# Side-chain changes at a nanobody interface with HPA2

## Sequences and site

Target, histone acetyltransferase HPA2 from Hyalangium (possibly a single domain): MECAVELVDLALTPNNKDYTVLVADRDGTLVGYACFGPTPMTEGTYDLYWIASDPTVRGQGVGASLISGMEADMRRRGARVIRIETSATEAYGPTRGFYASMKYTEEARFRDFYKVGDDLIILAKRL

Starting nanobody, numbered sequentially along the chain: QVQLVESGGGLVQAGGSLRLSCAASGNFSSILLAGWYRQTPGSQRELVATILATNGNFAGNTNYVDSVKGRFTISGDNAKNTVYLQMSSLKPEDTAVYYCNLYVRLKDTGRKQGYWGQGTQVTVSS

Backbone model:
């Protein structure tokens, strides 16, 4: 319970309404962030665009705190489905494991999307 | 108050390079998170690259949109209150107004707040 998660106010430009930034703060230091927003042309679908944390705090629950905070914000905004795009390769295996632990499941797969042998996986969670 | 000025845009031939700068001034102690966004007329602003400052230093916690990976590099220098976007192997599709967004710690309150620059035009001709 070592970081606070807070929304960054991006409202200073009326044309940038599709991105929300959530930061993880630990003792006055930002240790991670997530960028997400509503999926265009849908009712209640949201994308996590990317998420990152400082490697020195890896395994300390920063990613889970960011995902939980994102989901809370999305629920408050009426979200029904959260989408995450990722790669099927072994390099992304730990990332897929993390999302599975957060109850995201594979919804779709586009074979050879990135290149031969590297599929796009769409993970989803229904709220 | 905090003000951001982007510079380094302009007209460049395809395959060329540009370096964008975002200089911050005002009553803040450090840049915590920085991003570059771009926008073409009639479209919404696209997130291009982000960098997180760890312990006040930009030591390489970066992300990029897939279309610019391997061609663009975001970096920062908190001592100069400046964030950069080095753009290489530019393509006509990179033509846009580029905006920086900086999340800073304000000196007077200690609160964190985000600011946008006014934008700099990049035009890539074939």
């Amino acid at each position: 319970m070592e970081c606070a998660v807070e929304l960054v106010d991006l409202a200073l430009t009326p044309n940038n309404k599709d991105y929300t930034v959530l930061v993880a703060d630990r003792d006055g230091t930002l240790v991670g962030y997530a960028c997400f927003g509503p999926t265009p042309m849908t009712e209640g679908t949201y994308d996590l665009y990317w998420i990152a944390s400082d490697p020195t705090v890896r395994g300390q629950g920063v990613g889970a705190s960011l995902i939980s905070g994102m989901e809370a914000d999305m629920r408050r905004r009426g979200a029904r489905v959260i989408r995450i795009e990722t790669s099927a390769t072994e390099a992304y295996g730990p990332t897929r494991g993390f999302y599975a632990s957060m109850k995201y499941t594979e919804e779709a797969r586009f074979r050879d999307f990135y290149k031969v042998g590297d599929d796009l996986i769409i993970l989803a969670k229904r709220l | 108050q905090v003000q951001l000025v982007e510079s380094g845009g302009g007209l460049v031939q395809a395959g060329g390079s540009l370096r964008l700068s975002c200089a911050a001034s005002g009553n803040f102690s450090s840049i915590l998170l920085a991003g570059w966004y771009r926008q073409t007329p009639g479209s919404q602003r696209e997130l291009v690259a982000t960098i997180l400052a760890t312990n006040g230093n930009f030591a390489g916690n970066t992300n990029y949109v897939d279309s610019v990976k391997g061609r663009f590099t975001i970096s920062g220098d908190n001592a100069k209150n400046t964030v950069y976007l080095q753009m290489s192997s530019l393509k006509p599709e990179d033509t846009a107004v580029y905006y920086c967004n900086l999340y800073v710690r304000l000196k007077d309150t200690g609160r964190k707040q985000g600011y946008w620059g006014q934008g700099t035009q990049v035009t890539v001709s074939s």

The target site comprised strand residues, including E6, D25, T29–Y33 and W50, and loops around D9, N15–Y19 and D54. The nanobody met it with all three CDRs and part of its framework. Every structure and binding outcome here was computed, and none was measured. Each mutant was compared with the parent sequence, meaning the best design at that point.

## CDR1 and CDR2 against the strands

Binding was examined for the CDR1 mutant L32W, and the prediction was a loss relative to the parent sequence. The leucine had rested against target L30, whereas the mutant could not be placed reliably. The indole may have been too bulky, although no dependable contacts were available to confirm this.

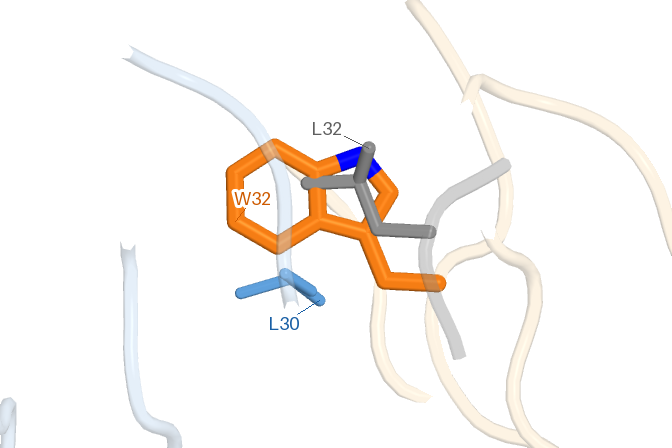
The L32W change beside target L30, with the old side chain in gray, the new one in orange and target residues in blue, as in all close-ups. In every panel, a dashed line is a polar contact in that particular model; a bond that most other predictions lack is treated as absent in the text.

The CDR2 change T50I outperformed the parent sequence in predicted binding. Threonine had both hydrogen-bonded to and packed against target Y33 and W50. Isoleucine kept only the packing, which suggested that these aromatic rings favored extra nonpolar surface over a hydroxyl. The gain came despite binder L47 losing its backbone hydrogen bond to target Y19. T50I was carried forward.

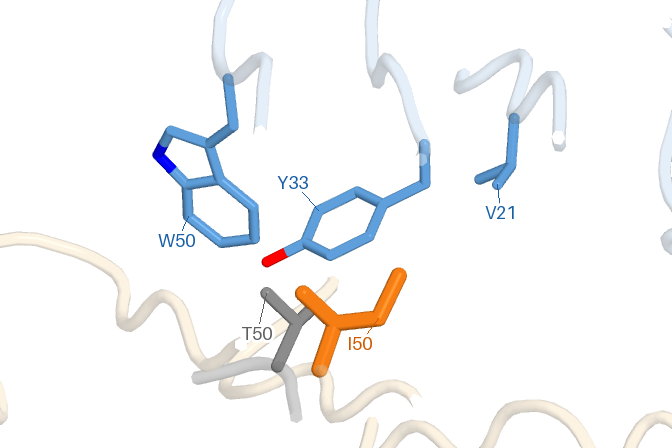
The T50I change with target V21, Y33 and W50.

After L52F, also in CDR2, the nanobody was expected to bind more loosely. Leucine had lain along target L30, V31, G32 and Y33, and phenylalanine kept these contacts while reaching S53. However, binder Y103 and K112 both lost touch with target L30, and the hydrogen bond from binder N63 moved from target Y33 to W50. The larger ring may have displaced its neighbors.

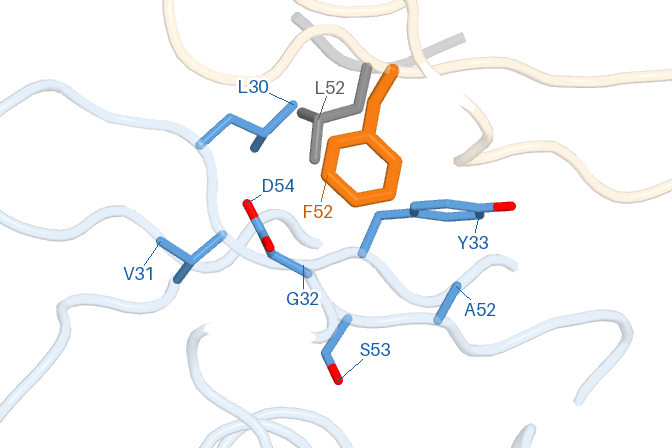
The L52F change with target L30–Y33 and A52–D54.

## CDR3 and the acidic patch

Q113N was probably indistinguishable from the parent sequence in modeled binding and was not kept. Glutamine had only grazed target D9, and the shorter asparagine made no lasting contact, so there appeared to be little to lose here.

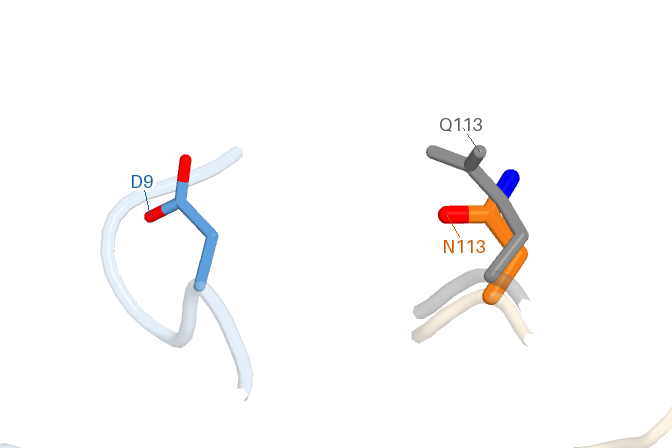
The Q113N change near target D9.

For R105K, the prediction was parity with the parent sequence, which stayed unchanged. Arginine had donated a hydrogen bond to the backbone of target G28, while lysine found no stable partner. Either that bond mattered little, or the restored backbone bond between binder L47 and target Y19 offset its loss.

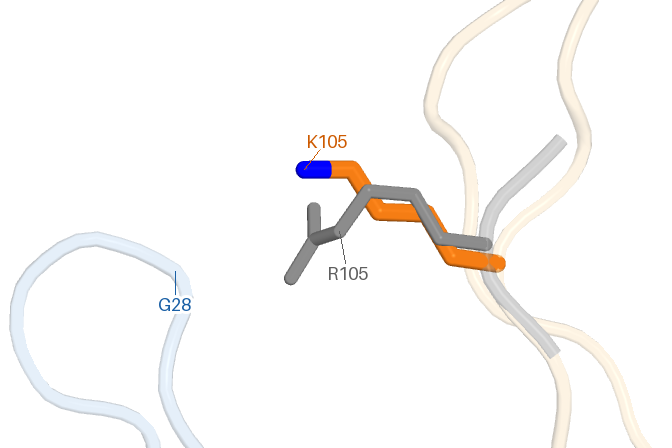
The R105K change near target G28.

K112W fell far short of the parent sequence in predicted binding. Lysine had formed salt bridges with target E6 and D25 and packed against E6 and L30. The mutant gave no trustworthy binding geometry, plausibly because a bulky, neutral ring could not pair with the two carboxylates.

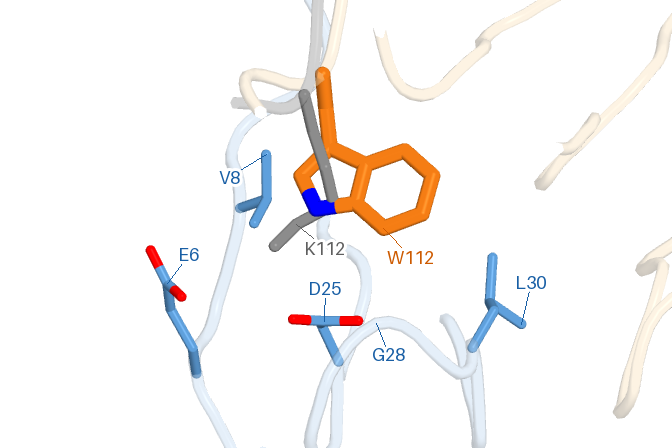
The K112W change with target E6, V8, D25, G28 and L30.

## The CDR2 loop and the end of CDR3

With L52V, the nanobody was likely to bind more loosely, according to the model. No well-defined complex emerged to compare with leucine's contacts along target L30–Y33. The shorter, β-branched valine may have failed to span that stretch. Together with the phenylalanine result, this suggested a narrow size preference.

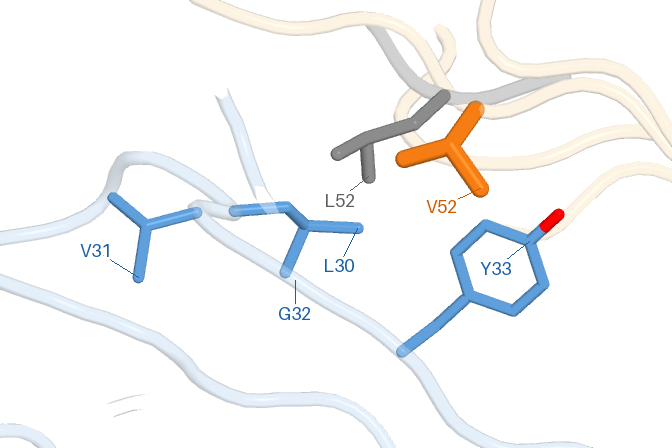
The L52V change with target L30–Y33.

N55Y, in CDR2, was predicted to bind more tightly than the parent sequence. Asparagine had hydrogen-bonded to target T29, and tyrosine packed against that residue instead. Covering the threonine with a ring may have been worth more than a polar bond that competed with water. N55Y joined T50I in the parent sequence.

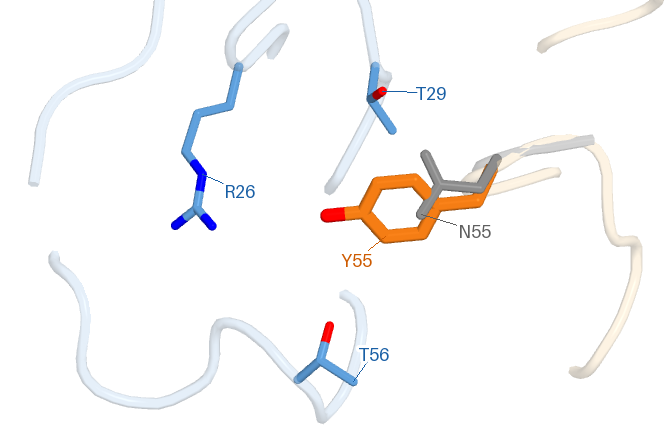
The N55Y change with target R26, T29 and T56.

For the adjacent change T54L, the computed result was a loss of binding strength. Threonine had hydrogen-bonded to the backbone of target L30 and packed against target D54. Leucine touched target V31 and D54 but lacked a hydroxyl, and binder N61 also lost its backbone hydrogen bond to target Y33. Added nonpolar contact apparently did not repay the two bonds.

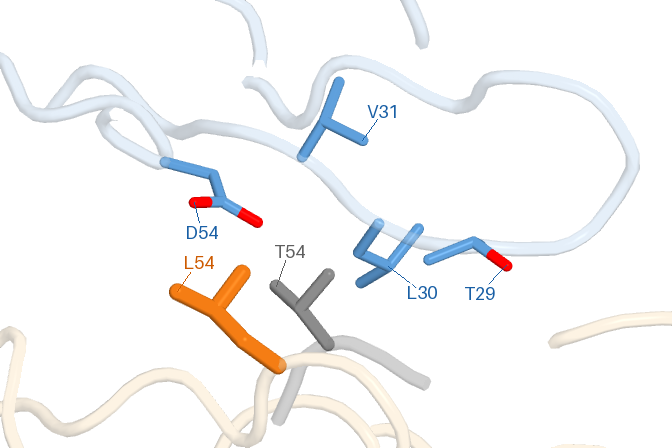
The T54L change with target T29, L30, V31 and D54.

The CDR3 change G114A surpassed the parent sequence in predicted binding and was carried forward. Glycine had made no persistent contact, and alanine only brushed target V8 and D9, which hardly explained the gain. In the framework, however, binder Q44 gained packing against target K17, while binder R45 and L47 gained backbone hydrogen bonds to target K17 and Y19, respectively. Alanine may have stiffened the loop and helped seat this face.

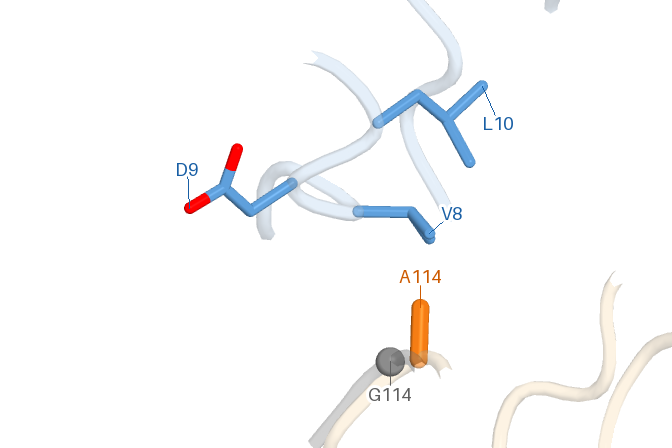
The G114A change with target V8, D9 and L10.

## CDR2 and CDR1 along target L30–Y33

When T54L was made in the parent sequence containing A114, the nanobody was expected to bind more loosely. Leucine again gave up the hydrogen bond to the target L30 backbone while touching target V31 and D54. Binder R45 and L47 lost backbone bonds to target N15 and Y19, respectively. The secondary losses differed between the two backgrounds, making the missing hydroxyl the likelier common cause.

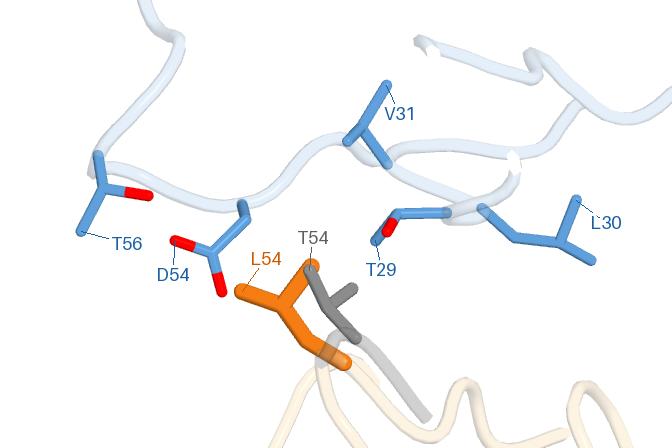
The T54L change with target T29, L30, V31, D54 and T56.

L52F in this background was probably far looser than the parent sequence, by prediction. Phenylalanine again reached target S53, but this time it lost leucine's contact with target L30. Binder Y103 lost its hydrogen bond to target E6, and binder N61 its backbone bond to target Y33. A new salt bridge between binder R105 and target D25 did not compensate for what looked like a poorer fit.

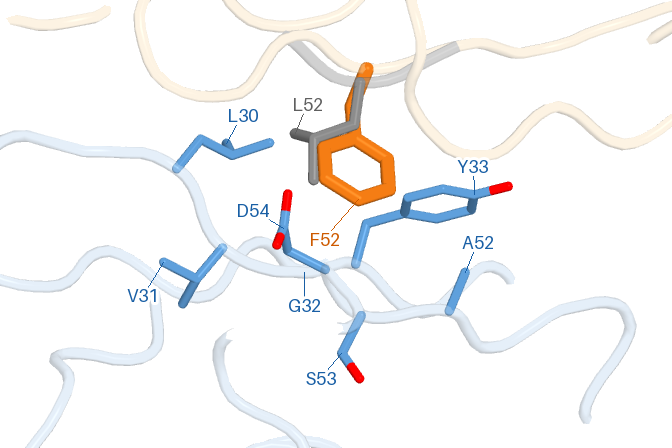
The L52F change with target L30–Y33 and A52–D54.

For I50K, the prediction was a large loss relative to the parent sequence. Isoleucine had packed against target Y33 and W50, whereas the mutant had no reliable placement. Lysine can interact favorably with aromatic rings, but here the cost of burying its charge probably dominated.

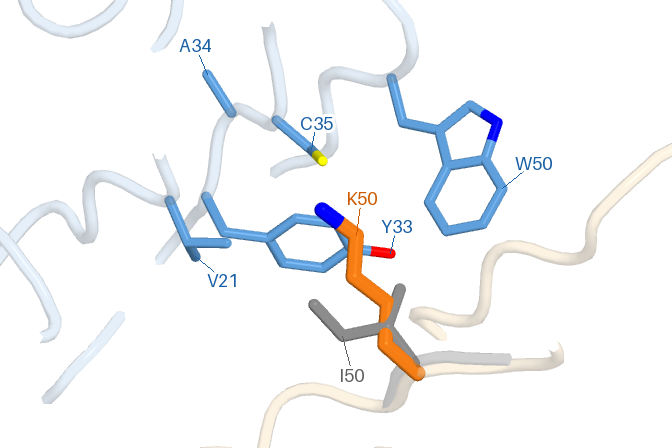
The I50K mutant laid onto the parent sequence's pose, with target V21, Y33, A34, C35 and W50.

T54K greatly underperformed the parent sequence in modeled binding. Lysine formed a salt bridge with target D54 but, like leucine, lost threonine's hydrogen bond to the target L30 backbone. Binder Q44 also moved from target N15–K17 to D18, hinting at a shifted pose. A nearby opposite charge thus seemed a poor substitute for a small, well-placed hydroxyl.

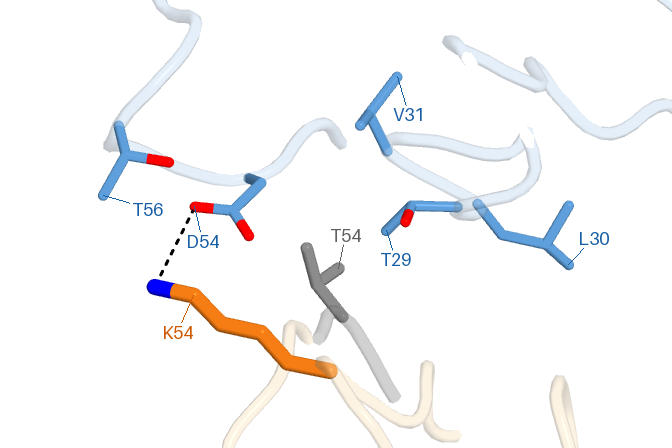
The T54K change with target T29, L30, V31, D54 and T56.

After L52E, the nanobody was expected to bind far more loosely. Leucine's packing along target L30–Y33 gave way to an uncertain pose. Glutamate would have placed a charge against a largely nonpolar surface, a likely additional penalty at a position already sensitive to shape.

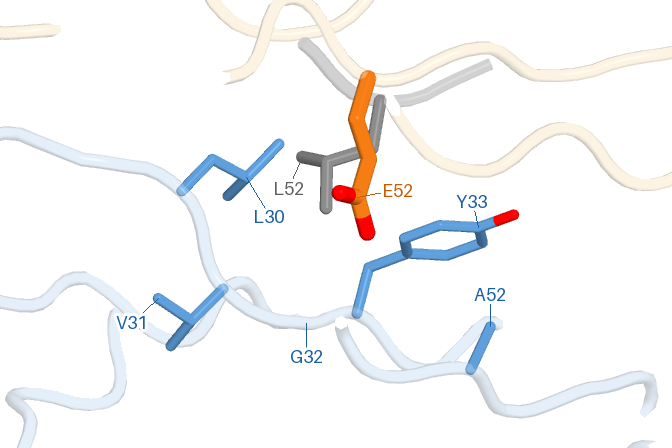
The L52E change with target L30–Y33 and A52.

L32I, in CDR1, was predicted to be far looser than the parent sequence. Leucine had contacted target L30, and the mutant yielded no dependable complex. Since isoleucine has the same size and similar hydrophobicity, its branching may have disturbed the packing or the loop conformation. As with tryptophan, the contacts could not settle the cause.

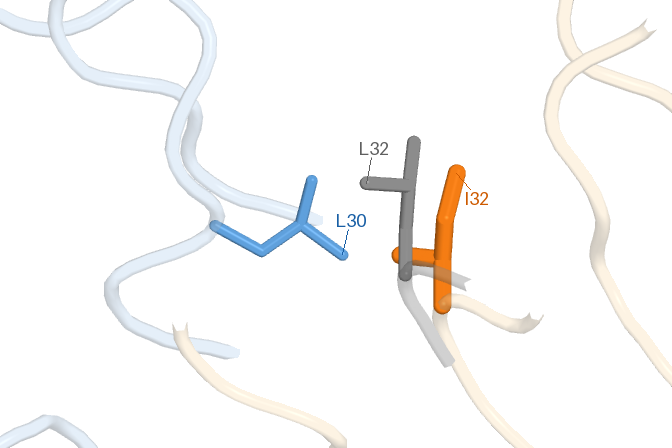
The L32I change beside target L30.

## The assembled interface

The best design overall was T50I+N55Y+G114A. It was predicted to bind far better than the starting nanobody, with moderate confidence in its modeled interface.

Final sequence: QVQLVESGGGLVQAGGSLRLSCAASGNFSSILLAGWYRQTPGSQRELVAIILATYGNFAGNTNYVDSVKGRFTISGDNAKNTVYLQMSSLKPEDTAVYYCNLYVRLKDTGRKQAYWGQGTQVTVSS

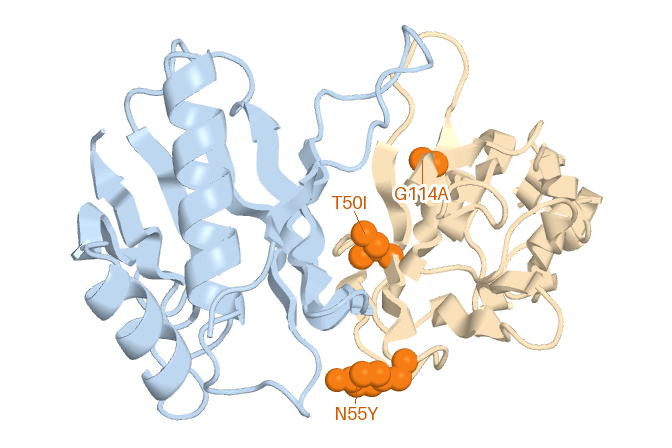
The final complex, with the target in pale blue, the nanobody in pale orange and side chains that differ from the start as orange spheres.

The predictions favored closely fitting, nonpolar side chains over the target's strands: isoleucine at binder position 50 against target Y33 and W50, leucine at 52 along target L30–Y33, leucine at 32 on target L30, and tyrosine at 55 over target T29. They also favored keeping two polar anchors, binder T54 for the target L30 backbone and binder K112 for target E6 and D25. Alanine was preferred to glycine at binder position 114, possibly through an indirect effect on framework contacts with target N15–Y19, while positions 105 and 113 tolerated conservative changes.

The predictions argued against lysine at binder position 50, glutamate at 52, tryptophan at 112, longer side chains lacking the hydroxyl at 54, and changes of size or branching at 32 and 52. Exchanging a hydrogen bond for packing was favored at 50 and 55, but not at 54, where the bond engaged the target's backbone.